Variants of an antibody Fv against a DUF5615 domain-containing protein

Target, a bacterial DUF5615 domain-containing protein: MKFLLDAQLPKKLSLFLNYKGHDSIHTLDLPNKNKSKDSELNSLSIKEQRVLVSKDMDFVESILVSSKPYKLLYINTGNINNSQLEELFVNNLENIIVFFKDNRFVELTSENIILHG

Starting Fv, with heavy (HC) and light (LC) chains each numbered sequentially: VH: QVQLQQSGPRLVRPSQTLSLTCAISGDSVSSSSGVWSWIRQSPSRGLEWLGRTRYRTYWLNDYAVSVKSRITVNPDTSRNQFTLQLNSVTPEDTALYYCARALQVGDMVLLSVLAYWGQGTLVTVSS VL: QSALTQPASVSGSPGQSITISCTGTSSDDRYNVHVNWYQQHPDKAPKVLLYEDSKRASGVSSRFSGSKSGNTASLTISGLQAEDQADYHCSSVDDYVRIVFGGGTKLTVL

Here is the predicted structure of the unmutated complex.
């Protein structure tokens, strides 16, 4: 599966996805790095069929209103540190991959995974 | 089938730049499944992974901490090869150098599994 | 980060089984990282034997098997043959998916 991680997420998660055999790019790998615009991320997600992973509610609004990005994993975990986020993501990755077979928009919270279709 | 052929000088003076080339046949250096690494081996340090380059929309490089300040791995699509450049060498950089390609199983690329290796190049760093 | 410890040498007789250990710690077990095994004959490049702890690479004999329990991976060679005399290296990754090798194990077939 192909992923695109937003700059606010740890680069270690992108490397972990590659370690597991997926094709993952982090926003810091892009020419504009952390200054990449949301429209650029949406376009890259669509062009290369990458699941965008982000904490940013603007992408939730975008997928609901404009059907961009290609697919969205919304990280809505509240006030947890990067180590806690990494653990949560790693523990749920296999289920998240399965859920993206039939869904375009999936949400990860500290307690559950929410399927938005 | 993928084959890797190494070339480069076998003697390099201290403070100079070590440069090695790995020519690829049976694959493209810009293949979306290609992950191209350099490794070295010495009696005192054993096997050491140095770095890799791979193409995912852009060229992405990862380097070992021990050499990160001195190393560059460069792809060359026109010659279908990739190079190691190690700056400011010392006698401790004397080693047998290998290039390698990661294992691909189906559509999955296993970054950590080095399946195809070059023949090795012994580089001596000495005055 | 990670360090991988192997015995410096092991020996066995033809037809017997031997096991080579690879013990390491990840500073971060959340990623459940795997161990790979390479065989290296004198003056040859390493050849991958096993990946993802126990999966055999293409063309590798079923005499080679692997397992991992906790922080220790094991390579077992059954029906030991003279051509198995070689160096054996385990490898894994650190937290940033940089490859780390063990110190290597020299197998002598007596």
């Amino acid at each position: 599966m192909k992923f695109l991680l937003d700059a606010q997420l740890p680069k270690k998660l992108s490397l972990f996805l590659n370690y597991k055999g997926h094709d993952s790019i982090h926003t810091l790998d892009l020419p504009n790095k952390n200054k990449s615009k949301d429209s650029e991320l949406n376009s890259l997600s669509i062009k290369e069929q990458r699941v965008l992973v982000s904490k940013d509610m603007d992408f939730v609004e975008s997928i609901l209103v404009s059907s961009k990005p290609y697919k969205l994993l919304y990280i809505n975990t509240g006030n947890i540190n990067n180590s806690q986020l990494e653990e949560l993501f790693v523990n749920n990755l296999e289920n998240i991959i399965v859920f993206f077979k039939d869904n375009r928009f999936v949400e990860l919270t500290s307690e559950n995974i929410i399927l938005h279709g | 089938q993928v084959q890797l052929q190494q070339s480069g000088p076998r003697l390099v003076r201290p403070s100079q730049t070590l440069s090695l080339t790995c020519a690829i046949s049976g694959d493209s250096v810009s293949s979306s499944s290609g992950v191209w690494s350099w490794i070295r081996q010495s009696p005192s340090r054993g096997l050491e992974w140095l770095g890799r380059t791979r193409y995912r929309t852009y060229w992405l490089n990862d380097y070992a901490v021990s050499v990160k300040s001195r190393i560059t791995v460069n792809p060359d699509t026109s010659r279908n090869q990739f190079t190691l450049q190690l700056n400011s060498v010392t006698p401790e950089d004397t080693a047998l150098y290998y290039c390698a390609r990661a294992l691909q199983v189906g559509d999955m690329v296993l970054l950590s599994v080095l399946a195809y290796w070059g023949q090795g190049t012994l580089v001596t760093v000495s005055s | 980060q990670s360090a991988l410890t192997q015995p410096a040498s092991v020996s066995g007789s033809p037809g017997q089984s031997i096991t080579i250990s690879c013990t390491g710690t990840s500073s971060d077990d959340r990623y459940n990282v795997h161990v790979n095994w390479y065989q290296q004959h004198p003056d040859k490049a390493p050849k991958v034997l096993l990946y993802e702890d126990s999966k055999r690479a293409s063309g590798v004999s079923s005499r080679f098997s692997g397992s991992k329990s906790g922080n220790t991976a094991s390579l077992t060679i059954s029906g030991l043959q003279a051509e198995d005399q070689a160096d054996y290296h385990c490898s894994s990754v650190d937290d940033y998916v940089r490859i780390v090798f063990g110190g290597g194990t020299k197998l002598t077939v007596l």

All structures and effects on binding described here were computed by a predictive model, and none was measured.

Trial 1. HC Thr57, a CDR-H2 residue that lay against target Glu48 and hydrogen-bonded to it, was changed to Asp. Predicted affinity was lower, and the starting Fv remained the working design. The variant could not be placed on the target with confidence, but a carboxylate beside Glu48 would probably be repelled.

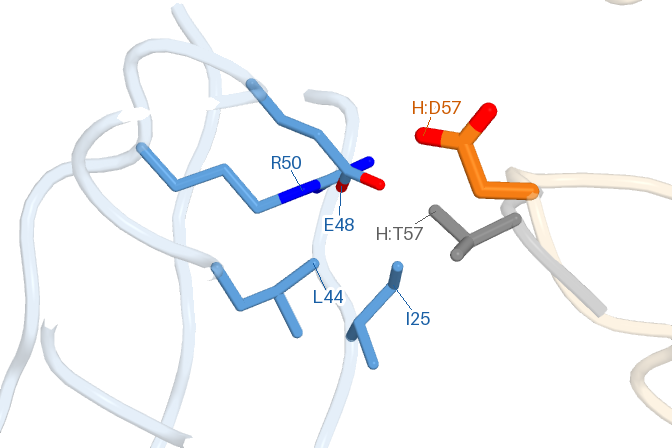
HC Thr57 to Asp, with the old side chain in gray, the new one in orange and target Ile25, Leu44, Glu48 and Arg50 in blue. Each close-up shows one of several predicted models, with close polar atoms joined by dashes; the description keeps to bonds found in a majority of the models.

Trial 2. LC Asp28 to Gln altered a CDR-L1 residue that had no consistent contact with the target. The variant came out ahead in the prediction and became the working design. Gln28 made no consistent contact either, so the contacts did not explain the gain. Removing a negative charge in the vicinity of target Glu86 may have helped.

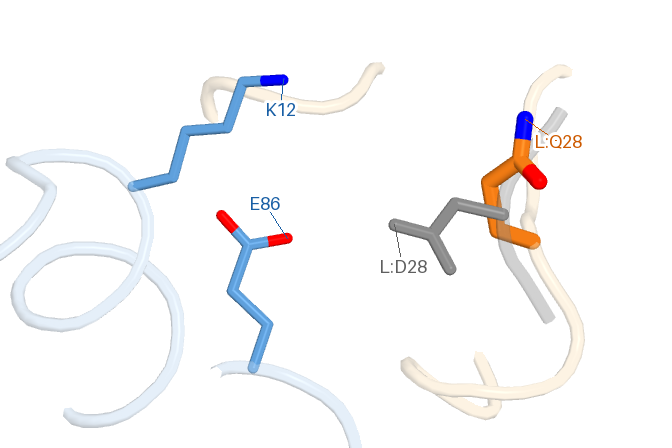
LC Asp28 to Gln, with target Lys12 and Glu86.

Trial 3. HC Thr57, now hydrogen-bonded to both target Glu48 and Arg50, was changed to Lys. The modelled interaction got weaker, and Thr stayed. Lys57 formed a salt bridge with Glu48 and touched target Ile25. Elsewhere, LC Asn32 gained a backbone hydrogen bond to target Lys20, and LC Arg30 was no longer near the like charge of target Lys12. These apparent gains seemingly did not make up for losing a small, neutral side chain that could bond to an acid and a base at once.

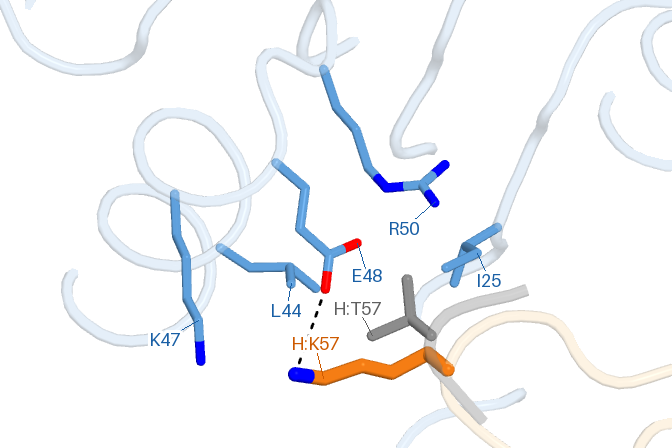
HC Thr57 to Lys, with target Ile25, Glu48 and Arg50.

Trial 4. LC Asp95 in CDR-L3, which only grazed target Lys12, was changed to Ile. This gave a far poorer predicted binder and was dropped. No reliable placement was obtained, leaving the cause uncertain. Asp95 may have offered a favorable charge near Lys12, or supported a loop shape that a branched hydrophobic residue could not.

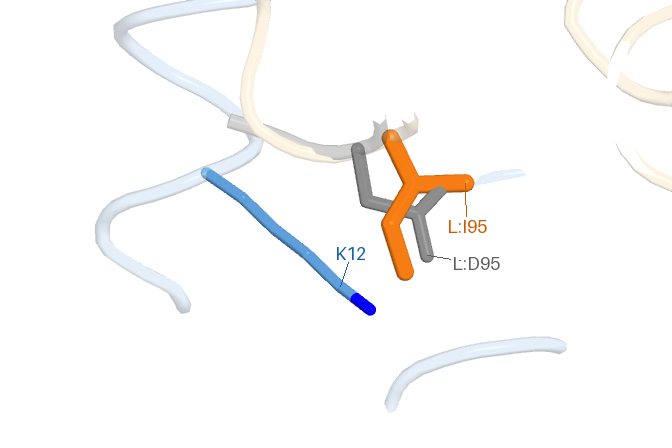
LC Asp95 to Ile, with target Lys12.

Trial 5. HC Tyr58 to Val replaced a CDR-H2 ring that rested on target Leu30 and Pro31. The change was expected to enhance affinity and was carried forward. Val58 lay against target Asp29 instead, and the adjacent HC Thr57 gained contact with target Ile25. The smaller side chain may have let the loop settle closer to the surface.

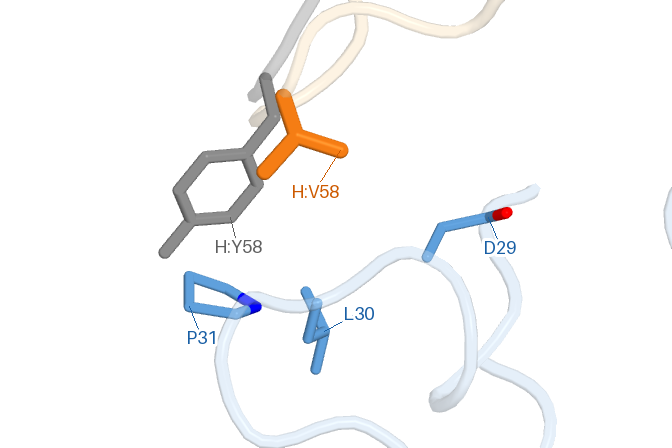
HC Tyr58 to Val, with target Asp29, Leu30 and Pro31.

Trial 6. LC Tyr96, which contacted target Lys12 and Leu15 from CDR-L3, was changed to Trp. Predicted affinity was higher, and Trp entered the working design. It kept both contacts and also reached target Phe16 and Tyr19. These residues line one face of a helix, and the broader indole probably covered that largely hydrophobic face more fully.

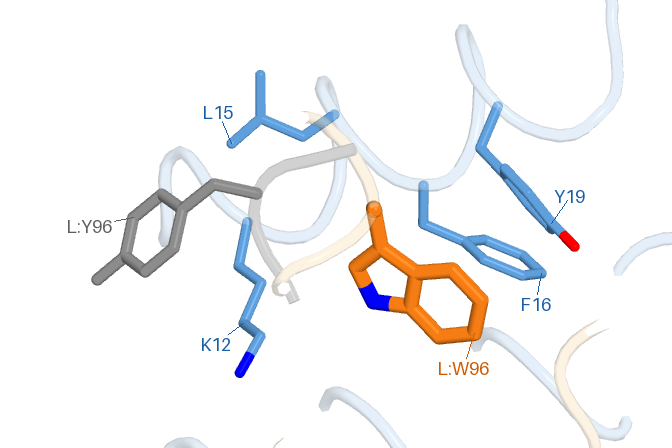
LC Tyr96 to Trp, with the old binder superimposed on the new pose beside target Lys12, Leu15, Phe16 and Tyr19.

Trial 7. LC Tyr31 to Phe removed the hydroxyl from a CDR-L1 ring that touched target Val90. Predicted affinity was essentially unchanged, and Tyr was retained. Phe31 contacted both Val90 and target Glu86, suggesting that the ring was sufficient here and the hydroxyl added little.

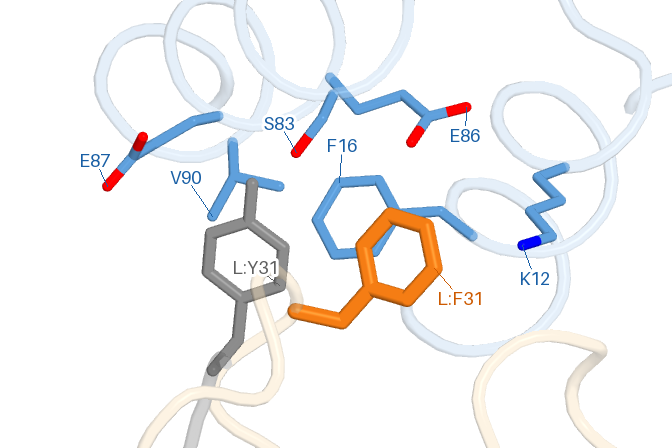
LC Tyr31 to Phe, with target Phe16, Glu86 and Val90 among the surrounding residues.

Trial 8. LC Val93 in CDR-L3, which sat against target Tyr19, was changed to Pro. The variant came out behind in the prediction and was set aside. Pro93 still met Tyr19, but LC Trp96 lost its contact with target Lys12. Proline restricts the backbone and lacks an amide hydrogen, so it may have distorted the loop carrying Trp96.

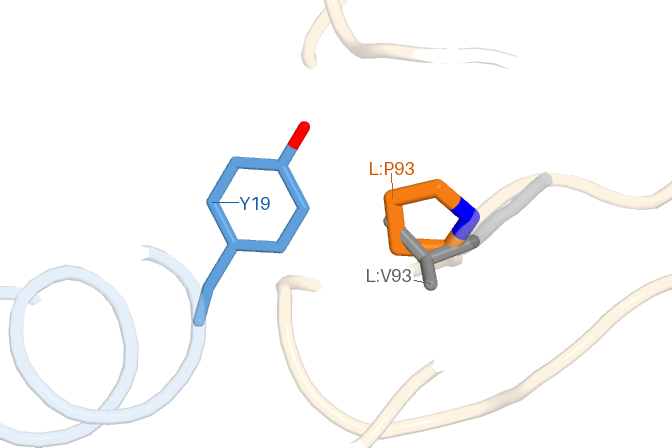
LC Val93 to Pro, with target Tyr19.

Trial 9. LC Val93 to Thr put a hydroxyl in place of a methyl group at the same contact with target Tyr19. The modelled interaction was about as strong as before, and the working design kept Val. Thr93 preserved the contact. Because Thr and Val have nearly the same branched shape, fit probably mattered more here than strict hydrophobicity.

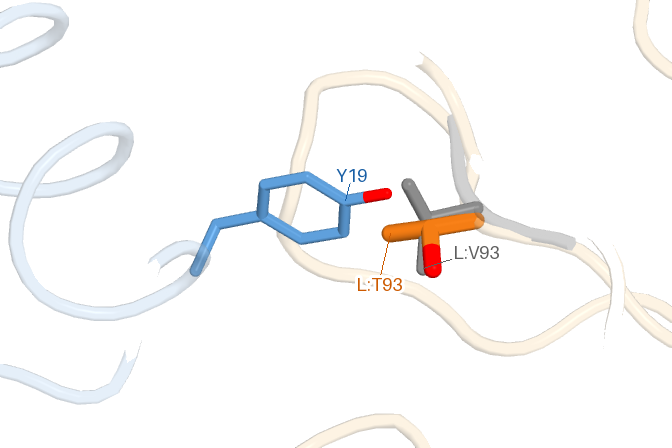
LC Val93 to Thr, with target Tyr19.

Trial 10. HC Leu111, a CDR-H3 residue lying against target Asn18, was changed to Lys. Predicted affinity was much lower, and the change was discarded. Lys111 found no lasting partner, and contacts were also lost between HC Arg56 and target Asp23, HC Thr57 and target Leu44, and HC Met108 and target Gly21. A charge was probably poorly tolerated in the space Leu had filled, with the disturbance spreading from CDR-H3 to CDR-H2.

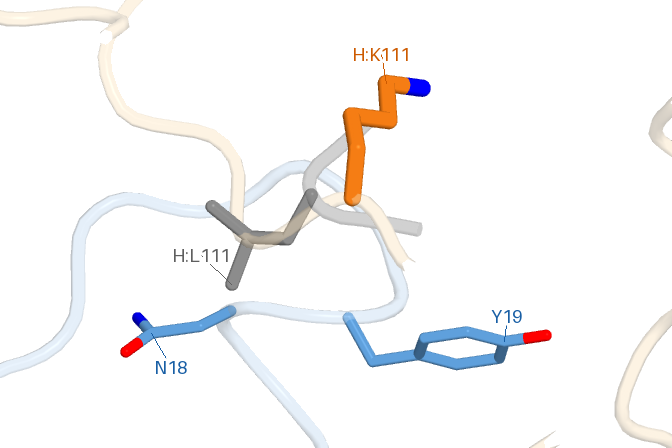
HC Leu111 to Lys, with target Asn18 and Tyr19.

Trial 11. LC Arg30 in CDR-L1, then in a salt bridge with target Glu87, was changed to His. This was expected to reduce affinity, so Arg stayed. His30 made no persistent contact with the target. Being shorter and mostly uncharged, it likely could not pair with the acidic residues on this helix as Arg did.

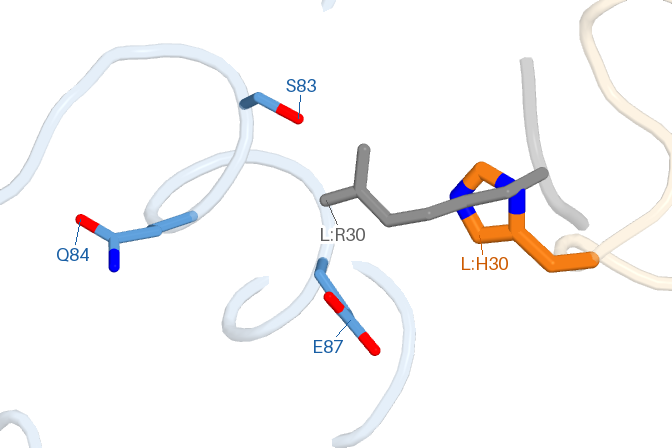
LC Arg30 to His, with target Ser83, Gln84 and Glu87.

Trial 12. LC Trp96 to Gly removed the side chain that covered target Lys12, Leu15, Phe16 and Tyr19. The modelled interaction got far weaker, and Trp was kept. The variant's position on the target was too uncertain to assign contacts. The predicted order of Trp, then Tyr, then Gly was consistent with a need for a large surface against this helix, although Gly may also have loosened the loop.

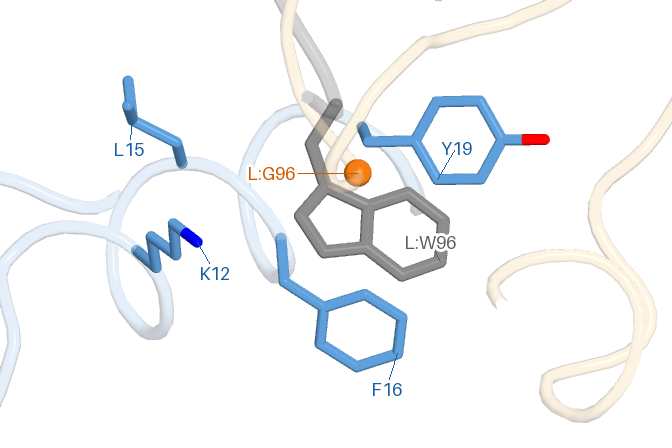
LC Trp96 to Gly, with target Lys12, Leu15, Phe16 and Tyr19.

Trial 13. LC Val97 in CDR-L3, which at this point touched only target Leu15, was changed to Phe. The result was a better predicted binder and became the working design. Phe97 reached target Phe16 and Tyr19 as well as Leu15. LC Tyr31 also gained contacts with target Lys12 and Glu86, and LC Asp95 formed a backbone hydrogen bond to Lys12. The ring probably filled space beside the target's aromatic residues and helped seat both LC loops.

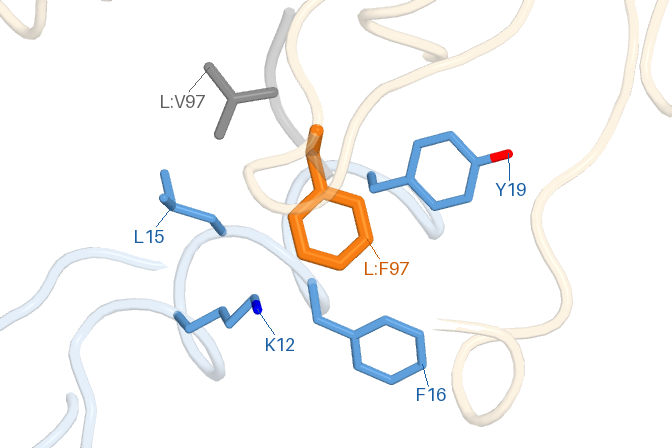
LC Val97 to Phe, with target Lys12, Leu15, Phe16 and Tyr19.

Trial 14. HC Arg56 to Tyr replaced a CDR-H2 residue that rested against target Asp23. The two designs came out about level in the prediction, and Arg remained. Tyr56 touched target Asn18 in addition to Asp23, while HC Thr57 lost contact with target Leu44. The gain and loss may have offset each other, and a positive charge did not appear essential here.

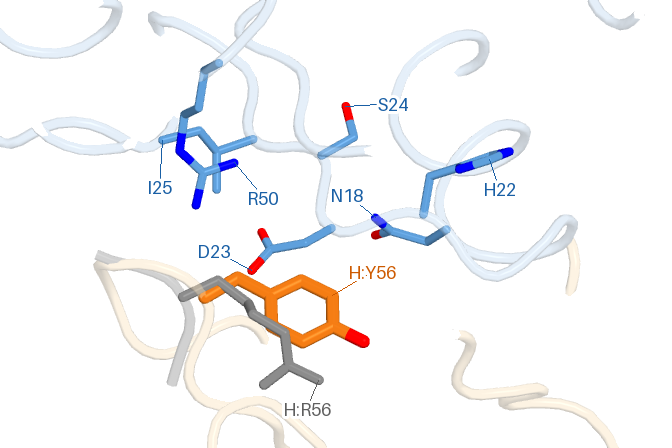
HC Arg56 to Tyr, with target Asn18, His22 and Asp23 among the surrounding residues.

Trial 15. LC Phe97, in contact with target Leu15, Phe16 and Tyr19, was changed to Leu. Predicted affinity fell sharply, and the working design kept Phe. Leu97 touched the same residues, but the hydrogen bond from HC Arg54 to target Asn18 disappeared. The local contacts did not explain so large a drop. Since both Val and Leu trailed Phe, a flat aromatic ring may have suited this site better than a branched aliphatic group.

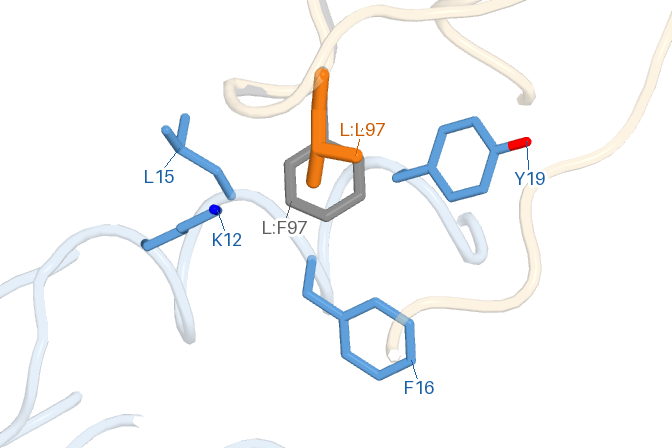
LC Phe97 to Leu, with target Lys12, Leu15, Phe16 and Tyr19.

Trial 16. LC His34 in CDR-L1, whose backbone hydrogen-bonded to target Tyr19, was changed to Gly. The change made little difference to predicted affinity and was not adopted. Gly34 formed the same bond, which suggested that this position acted mainly through its backbone.

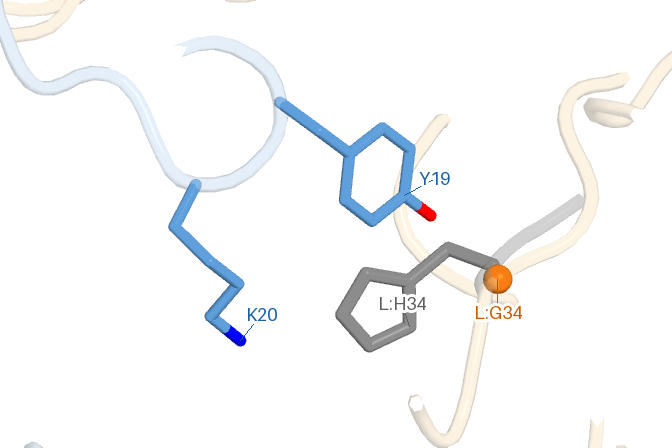
LC His34 to Gly, with target Tyr19 and Lys20.

The best design overall was the working design reached in trial 13. It combined HC Tyr58 to Val with LC Asp28 to Gln, LC Tyr96 to Trp and LC Val97 to Phe. It was a far better predicted binder than the starting Fv, and its interface was modelled with confidence.

Final Fv: VH: QVQLQQSGPRLVRPSQTLSLTCAISGDSVSSSSGVWSWIRQSPSRGLEWLGRTRYRTVWLNDYAVSVKSRITVNPDTSRNQFTLQLNSVTPEDTALYYCARALQVGDMVLLSVLAYWGQGTLVTVSS VL: QSALTQPASVSGSPGQSITISCTGTSSQDRYNVHVNWYQQHPDKAPKVLLYEDSKRASGVSSRFSGSKSGNTASLTISGLQAEDQADYHCSSVDDWFRIVFGGGTKLTVL

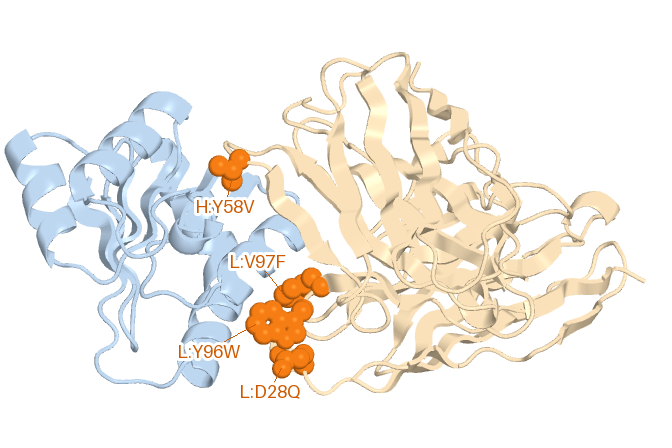
The whole final complex, with the target in pale blue, the binder in pale orange and the side chains that differ from the start as orange spheres.

Against this target, the predictions favored large aromatic side chains on the helix face formed by Lys12, Leu15, Phe16 and Tyr19. Of the residues tried, Trp at LC 96 and Phe at LC 97 served best, supported by a small branched residue, Val or Thr, at LC 93 and by Asp at LC 95. Toward the target helix bearing Glu86 and Glu87, they favored a long, positive Arg at LC 30 and neutral Gln over Asp at LC 28, and accepted either Tyr or Phe at LC 31.

On the HC side, the predictions favored a small hydrogen-bonding Thr at HC 57 beside target Glu48 and Arg50, a compact Val at HC 58 and a hydrophobic Leu at HC 111 against target Asn18. HC 56 tolerated Tyr, and LC 34 tolerated Gly. The changes most to be avoided, given their large predicted costs, were Ile at LC 95, Gly at LC 96, Leu at LC 97 and Lys at HC 111. Asp or Lys at HC 57, His at LC 30 and Pro at LC 93 were also expected to reduce affinity.